Designing a minibinder against a putative acyl carrier protein from Christensenella

The binder covered a mostly helical surface of this putative acyl carrier protein, where exposed aliphatic side chains lay between acidic residues and a polar edge bearing an arginine. Outcomes came from comparing modelled complexes, so structures and effects alike were computed, not measured.

Target sequence, possibly one domain of the protein: MFEKIVSILQEYSGEDKSLIVPEARLTADLGLNSLDVISIVVAFEDEFGVEISNEDLRTFQRVSDIEAYLEQHAARR

Starting binder, 85 residues: SPRIERIAFRAIALAEDGDYKDFADVVEEAEKQYSDKEYKEFASELEKFAAGSKNEKLRKIAKYLKDLKDNFDEDVFEEFKKALQ

The predicted pose of the binder on its target:
Amino acid sequence: MFEKIVSILQEYSGEDKSLIVPEARLTADLGLNSLDVISIVVAFEDEFGVEISNEDLRTFQRVSDIEAYLEQHAARR
Amino acid sequence: SPRIERIAFRAIALAEDGDYKDFADVVEEAEKQYSDKEYKEFASELEKFAAGSKNEKLRKIAKYLKDLKDNFDEDVFEEFKKALQ
């Protein structure tokens, strides 16, 4: 799961995978803008077969937030 | 492109939830980042979803999205942002 999350984040951020760590902030550390964030959410929905509400999207500040969300919701579906 | 269609749908959902600043930011970033073909597709999908929205404000702005698709004019974009307020 985590390696796929990193691969998707790298595609949109262009950062080296070594910089895409659980504590990295999506905007401040990875430079993802508003379009990048919603694009990544669509990619996560496709990859993990989940539906991510805009309310839940707003809670994503760090890579670890995404990982925790997907572990909880993808595993249940 | 199915991905661009879904991204456009999520962008409209931001506006339907009242996140007009974030929606406007997404439109501006799309113009900056997408190729001309991708941007036109994105703006076309936005226009489609806005015109079909239950939100009257979004239905009103569909014409601005059509204009922004053909040519991203800074003056049109400012009017678009005002229409969202």

Initially, the binder's first helix ran across target I38, V42, E45 and D46 toward N54 and R58, while its second helix and the following loop covered target N33, S34 and L35. This design began as the current lead. All edits below refer to binder residues.

Mutant 1. R3K+L14Y seemed to do nothing to predicted binding. In the first helix, R3 had hydrogen-bonded to target Y12 and rested on V42, whereas lysine only grazed Y12. Tyrosine at 14 settled against target I38 and R58, where leucine had made only glancing contact with I38 and N54. Gain and loss may have cancelled, or both may have been minor. The lead was unchanged.

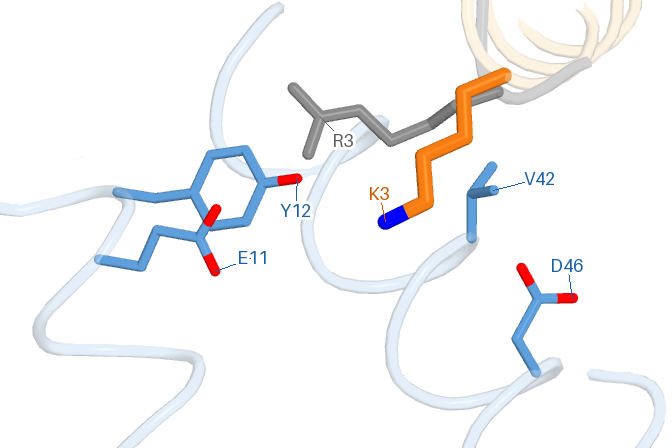
R3K near target Y12, V42 and D46, with the old side chain gray, the new one orange and target residues blue. Throughout, dashed lines are the polar contacts of just the one model drawn; the description keeps to bonds found in a majority of the models.

Mutant 2. Modelling R6K+Q33W suggested essentially unchanged binding, so the current lead stayed. Lysine at 6, in the first helix, kept arginine's contact with target V42 and its salt bridge to D46, but lost the bridge to E45. In the second helix, tryptophan at 33 was as marginal to the interface as glutamine had been. A shorter-reaching positive group was apparently enough at 6.

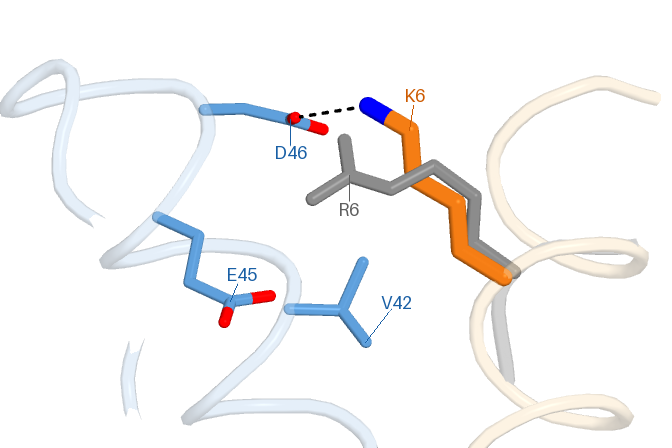
R6K beside target V42, E45 and D46.

Mutant 3. Built into the current lead, E29I+Q33D greatly loosened predicted binding and was discarded. The binder could no longer be placed reliably, so its new contacts were unknown. E29, in the second helix, had hydrogen-bonded to target N33, which an isoleucine side chain cannot do. Aspartate at 33 might also have repelled target D36.

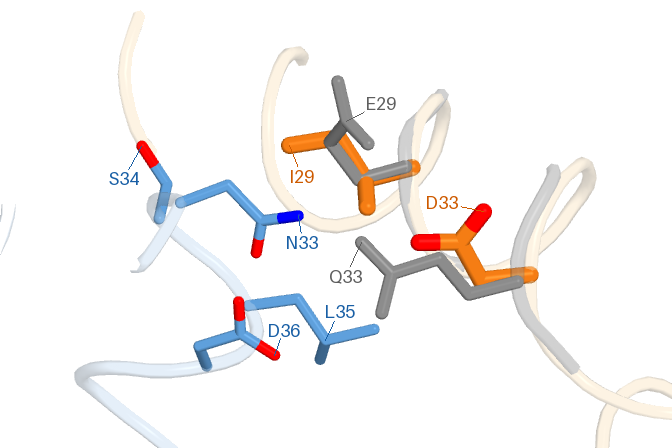
E29I+Q33D with target N33, S34, L35 and D36.

Mutant 4. With R3Q+Q33F present, the binder's hold was expected to loosen sharply, and the pair was dropped. Again there was no trustworthy bound arrangement. R3 had engaged target Y12 and V42, and Q33 had skirted N33, L35 and D36. Since both positions had accepted other residues, those contacts did not explain the result.

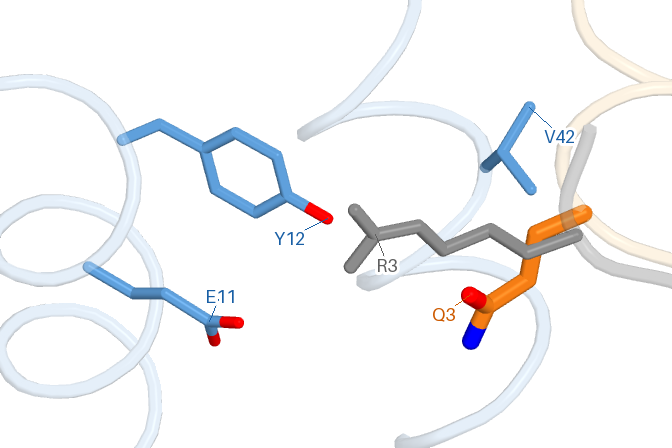
R3Q near target E11, Y12 and V42.

Mutant 5. D22I+D25E seemed to help predicted binding and became the current lead. Both edits lay in the second helix. D25 had only brushed target S34, but the longer glutamate hydrogen-bonded to it. Isoleucine at 22 came lightly against S34, where aspartate had no lasting contact. Elsewhere, binder R10 and L14 closed onto target I38, while V26 left it and E29 lost its bond to target N33. Neither edit could be credited alone.

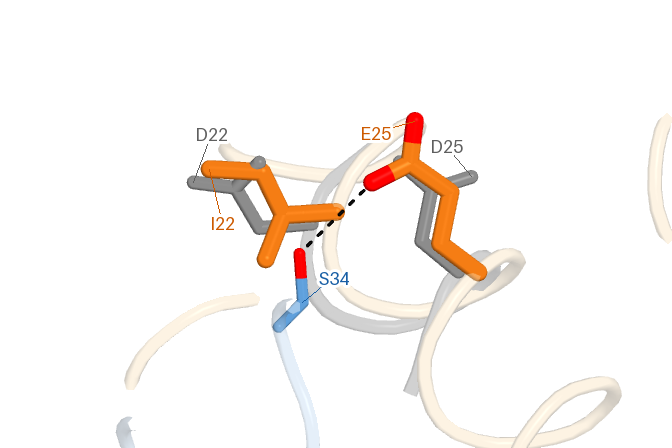
D22I+D25E beside target S34.

Mutant 6. Modelling D19G+E25D suggested about the same binding, and the current lead stood. Glycine in the loop after the first helix gave up the salt bridge to target R58, and aspartate at 25 gave up the hydrogen bond to target S34. Neither interaction appeared essential, so that hydrogen bond was unlikely to explain the previous gain by itself.

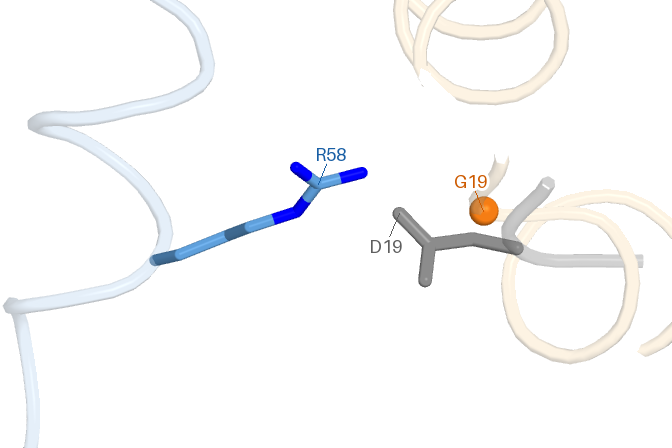
D19G beside target R58.

Mutant 7. Introduced into the current lead, E25A+Y34K weakened predicted binding severely and was set aside. Alanine at 25 lost touch with target S34. Lysine at 34, in the loop after the second helix, still lay against target L35, though it probably covered leucine less well than an aromatic ring. Binder E29 also lost its hydrogen bonds to the backbone of target S34 and L35, and binder D17 its salt bridge to R58.

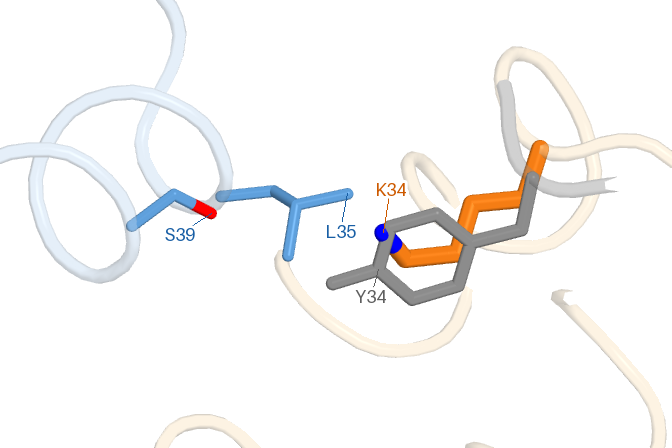
Y34K near target L35 and S39.

Mutant 8. With A13S+D17E in place, the hold was predicted to tighten, and this became the current lead, retaining D22I+D25E. In the first helix, A13 had scarcely reached target N54, whereas serine hydrogen-bonded to it. Glutamate at 17 kept aspartate's salt bridge to target R58 while also lying against N54 and hydrogen-bonding to it. An asparagine amide both donates and accepts hydrogen bonds, which plausibly suited this pair.

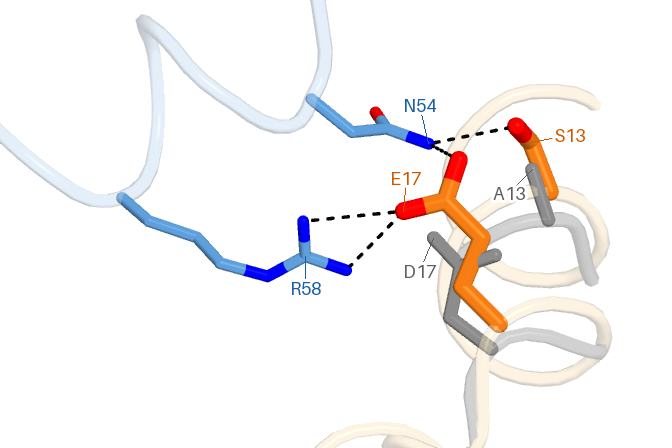
A13S+D17E with target N54 and R58.

Mutant 9. P2H+E47V seemed to hurt predicted binding and was not kept. Histidine at the start of the first helix just reached target D46, where proline had no regular contact. Position 47, in the third helix, stayed off the interface. Binder E29 and Q33 lost hydrogen bonds around target N33 to L35, although E29 gained one to N33. The edited residues' own contacts offered no explanation.

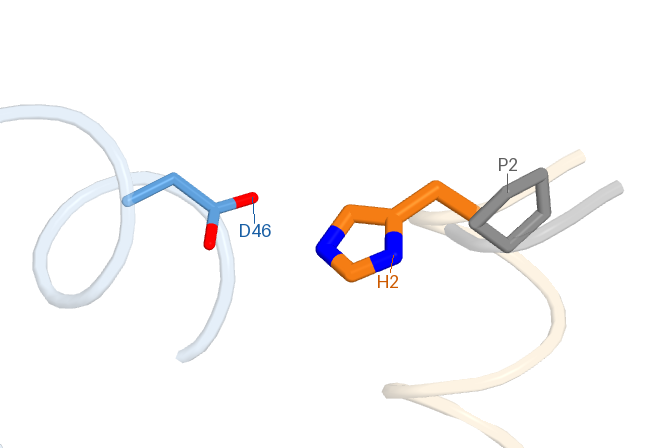
P2H near target D46.

Mutant 10. Modelling R3F+I7Y suggested poorer binding, leaving the current lead in place. Phenylalanine at 3 traded the hydrogen bond to target Y12 for contact with V42 and D46. Tyrosine at 7, also in the first helix, bonded to Y12 instead and kept isoleucine's contacts with target S39 and V42, but lost I38. The rings may have fitted this aliphatic patch badly, and binder E29 again lost its bonds to the target backbone.

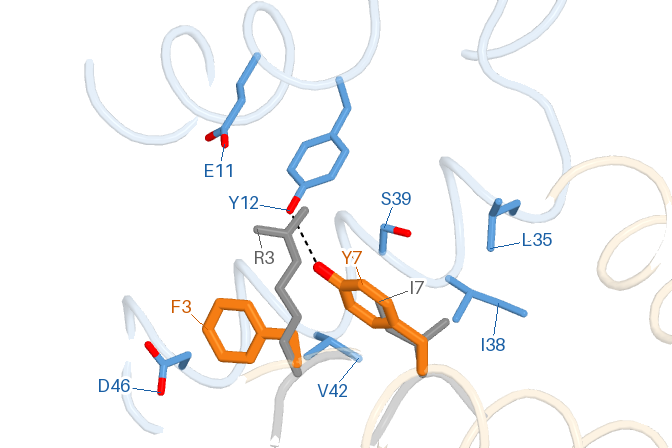
R3F+I7Y with target Y12, I38, S39, V42 and D46.

Mutant 11. Added to the current lead, R3K+L14A greatly loosened predicted binding and was rejected. Lysine lost the bond to target Y12. Alanine was too small to maintain leucine's packing against target I38 and N54, and binder S13 and E17 lost their hydrogen bonds to N54. Because R3K had been tolerated in mutant 1, the gap at 14 was the likelier cause.

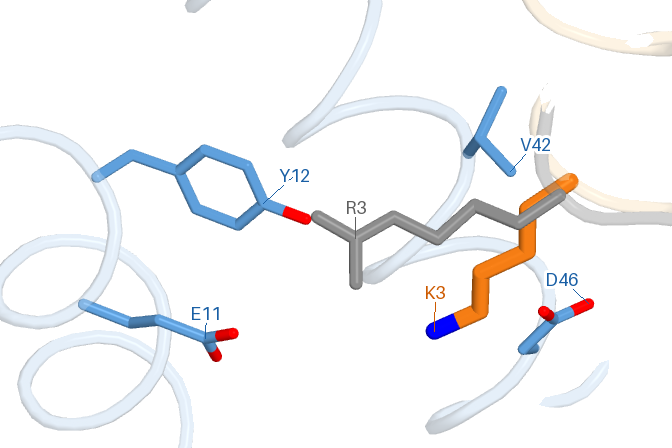
R3K near target Y12, V42 and D46.

Mutant 12. Given I7L+R10V, the hold was expected to loosen, so the current lead remained. Leucine at 7 met target I38, S39 and V42 just as isoleucine had. Valine at 10 still touched target I38, but lost arginine's salt bridge to E45 and hydrogen bonds to N54 and the I52 backbone. Losing that polar network probably mattered most, though binder R6 also lost its bridge to target D46.

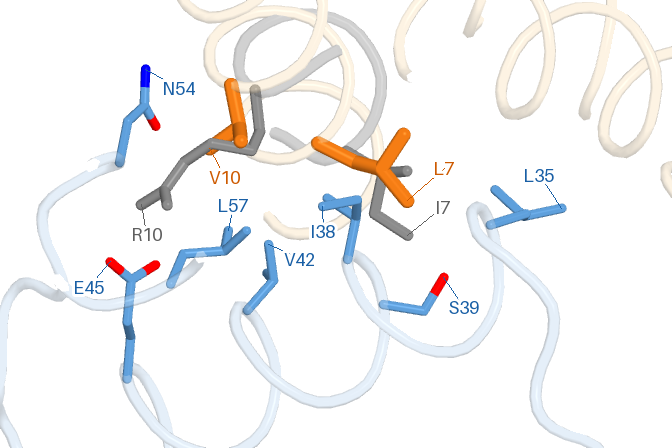
I7L+R10V with target I38, S39, V42, E45 and N54.

Mutant 13. L14Y+Q33E seemed to hurt predicted binding badly and was dropped. Tyrosine extended leucine's contacts from target I38 and N54 to L57 and R58. In the current lead, binder Q33 hydrogen-bonded to target N33 and D36. Glutamate kept the N33 bond but set a negative charge beside D36. Repulsion was the likelier explanation, since L14Y had been tolerated in mutant 1, albeit on an earlier lead.

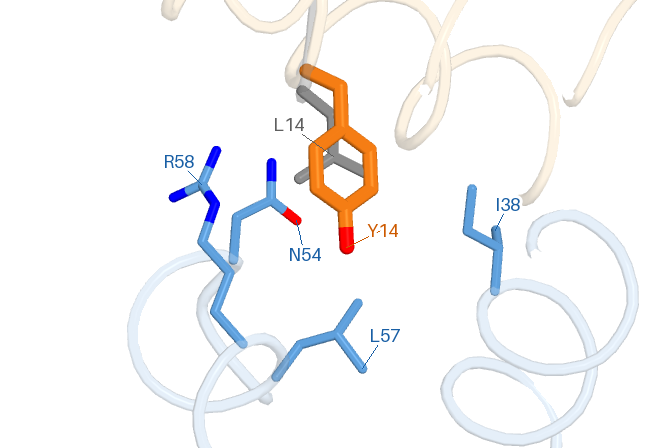
L14Y with target I38, N54, L57 and R58.

Mutant 14. Modelling R3M+D19A suggested little change in binding, and the lead was kept. Methionine exchanged the hydrogen bond to target Y12 for nonpolar contact with V42, while alanine removed the salt bridge to target R58. As in mutant 6, that bridge appeared dispensable, perhaps because binder position 17 already paired with R58.

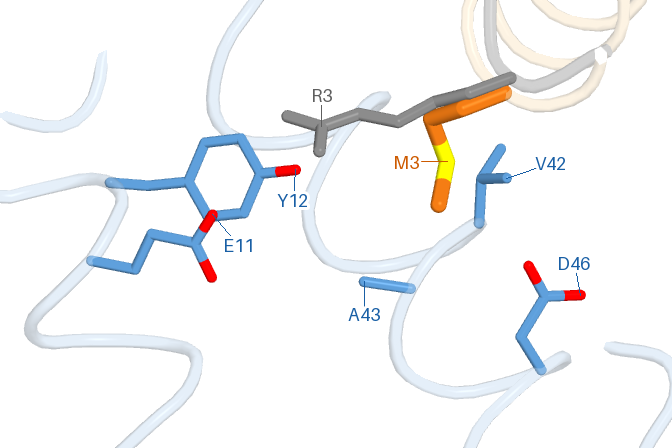
R3M near target Y12, V42 and D46.

Mutant 15. Placed in the current lead, R6K+R10Y sharply loosened predicted binding and was discarded. Lysine at 6 preserved arginine's contacts. Tyrosine at 10 spread over target I38, V41, V42 and L57 and hydrogen-bonded to E45 and the I52 backbone, but lost the salt bridge and the bond to N54. Binder S13 also released target N54, and E29 lost its backbone bonds. Broader packing apparently could not replace arginine's charge and reach.

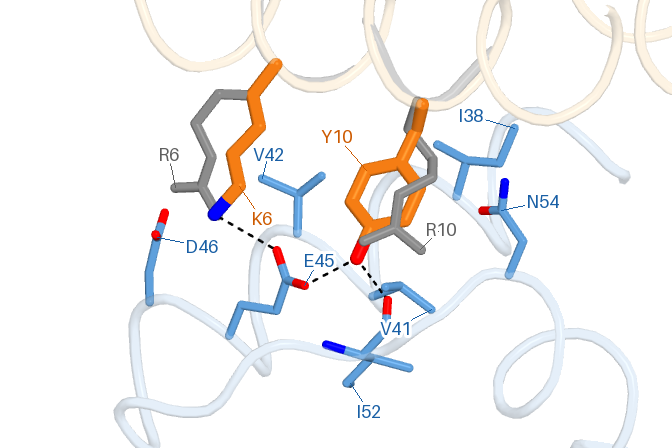
R6K+R10Y with target I38, V41, V42, E45, D46, I52 and N54.

Mutant 16. With L14Q+D19H present, the hold was predicted to weaken, and the current lead stood. Glutamine at 14 hydrogen-bonded to target R58 but abandoned I38. Histidine at 19 replaced the salt bridge to R58 with a hydrogen bond and close packing. Binder S13 and E17 lost their bonds to target N54. Since position 19 had tolerated losing its charge, the polar residue at 14 was the stronger suspect.

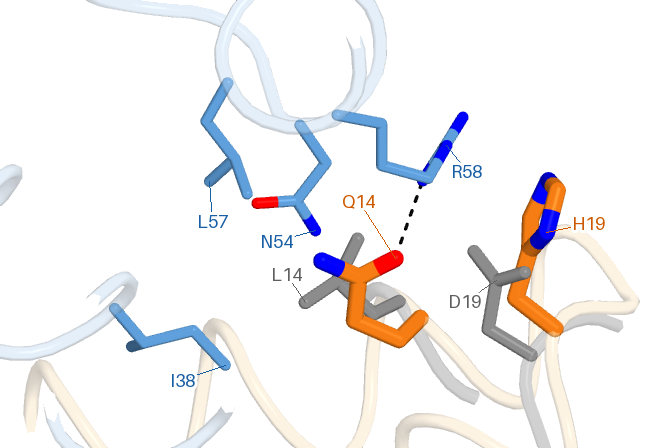
L14Q+D19H with target I38, N54, L57 and R58.

The best design overall was mutant 8, carrying A13S+D17E+D22I+D25E. It had a confidently modelled interface and was predicted to bind far better than the starting binder.

Final sequence: SPRIERIAFRAISLAEEGDYKIFAEVVEEAEKQYSDKEYKEFASELEKFAAGSKNEKLRKIAKYLKDLKDNFDEDVFEEFKKALQ

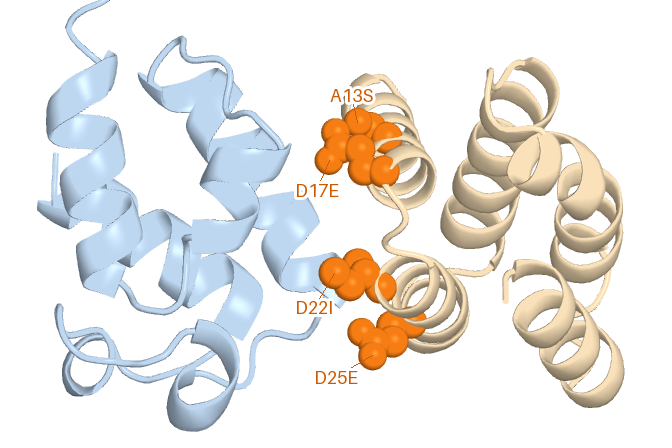
The final complex, with the target pale blue, the binder pale orange and side chains that differ from the start as orange spheres.

Because edits came in pairs, the preferences of individual positions remained inferences. In the first helix, the predictions favored arginine at 10 to span target E45, I52 and N54, a positive residue at 6 beside D46, an aliphatic residue at 7, and a sizeable hydrophobic one at 14 over I38. They also favored serine at 13 and glutamate at 17 together, facing target N54 and R58.

Along the second helix and its loop, they favored isoleucine at 22 with glutamate at 25, though aspartate also served at 25. They supported keeping E29 against the backbone of target S34 and L35, a neutral Q33 beside target D36, and Y34 over target L35. Binder positions 3 and 19 could give up their polar contacts in some combinations. The predictions argued against an acid at 33, alanine or glutamine at 14, aromatic rings at 3 and 7 together, and trading R10 for hydrophobic contact.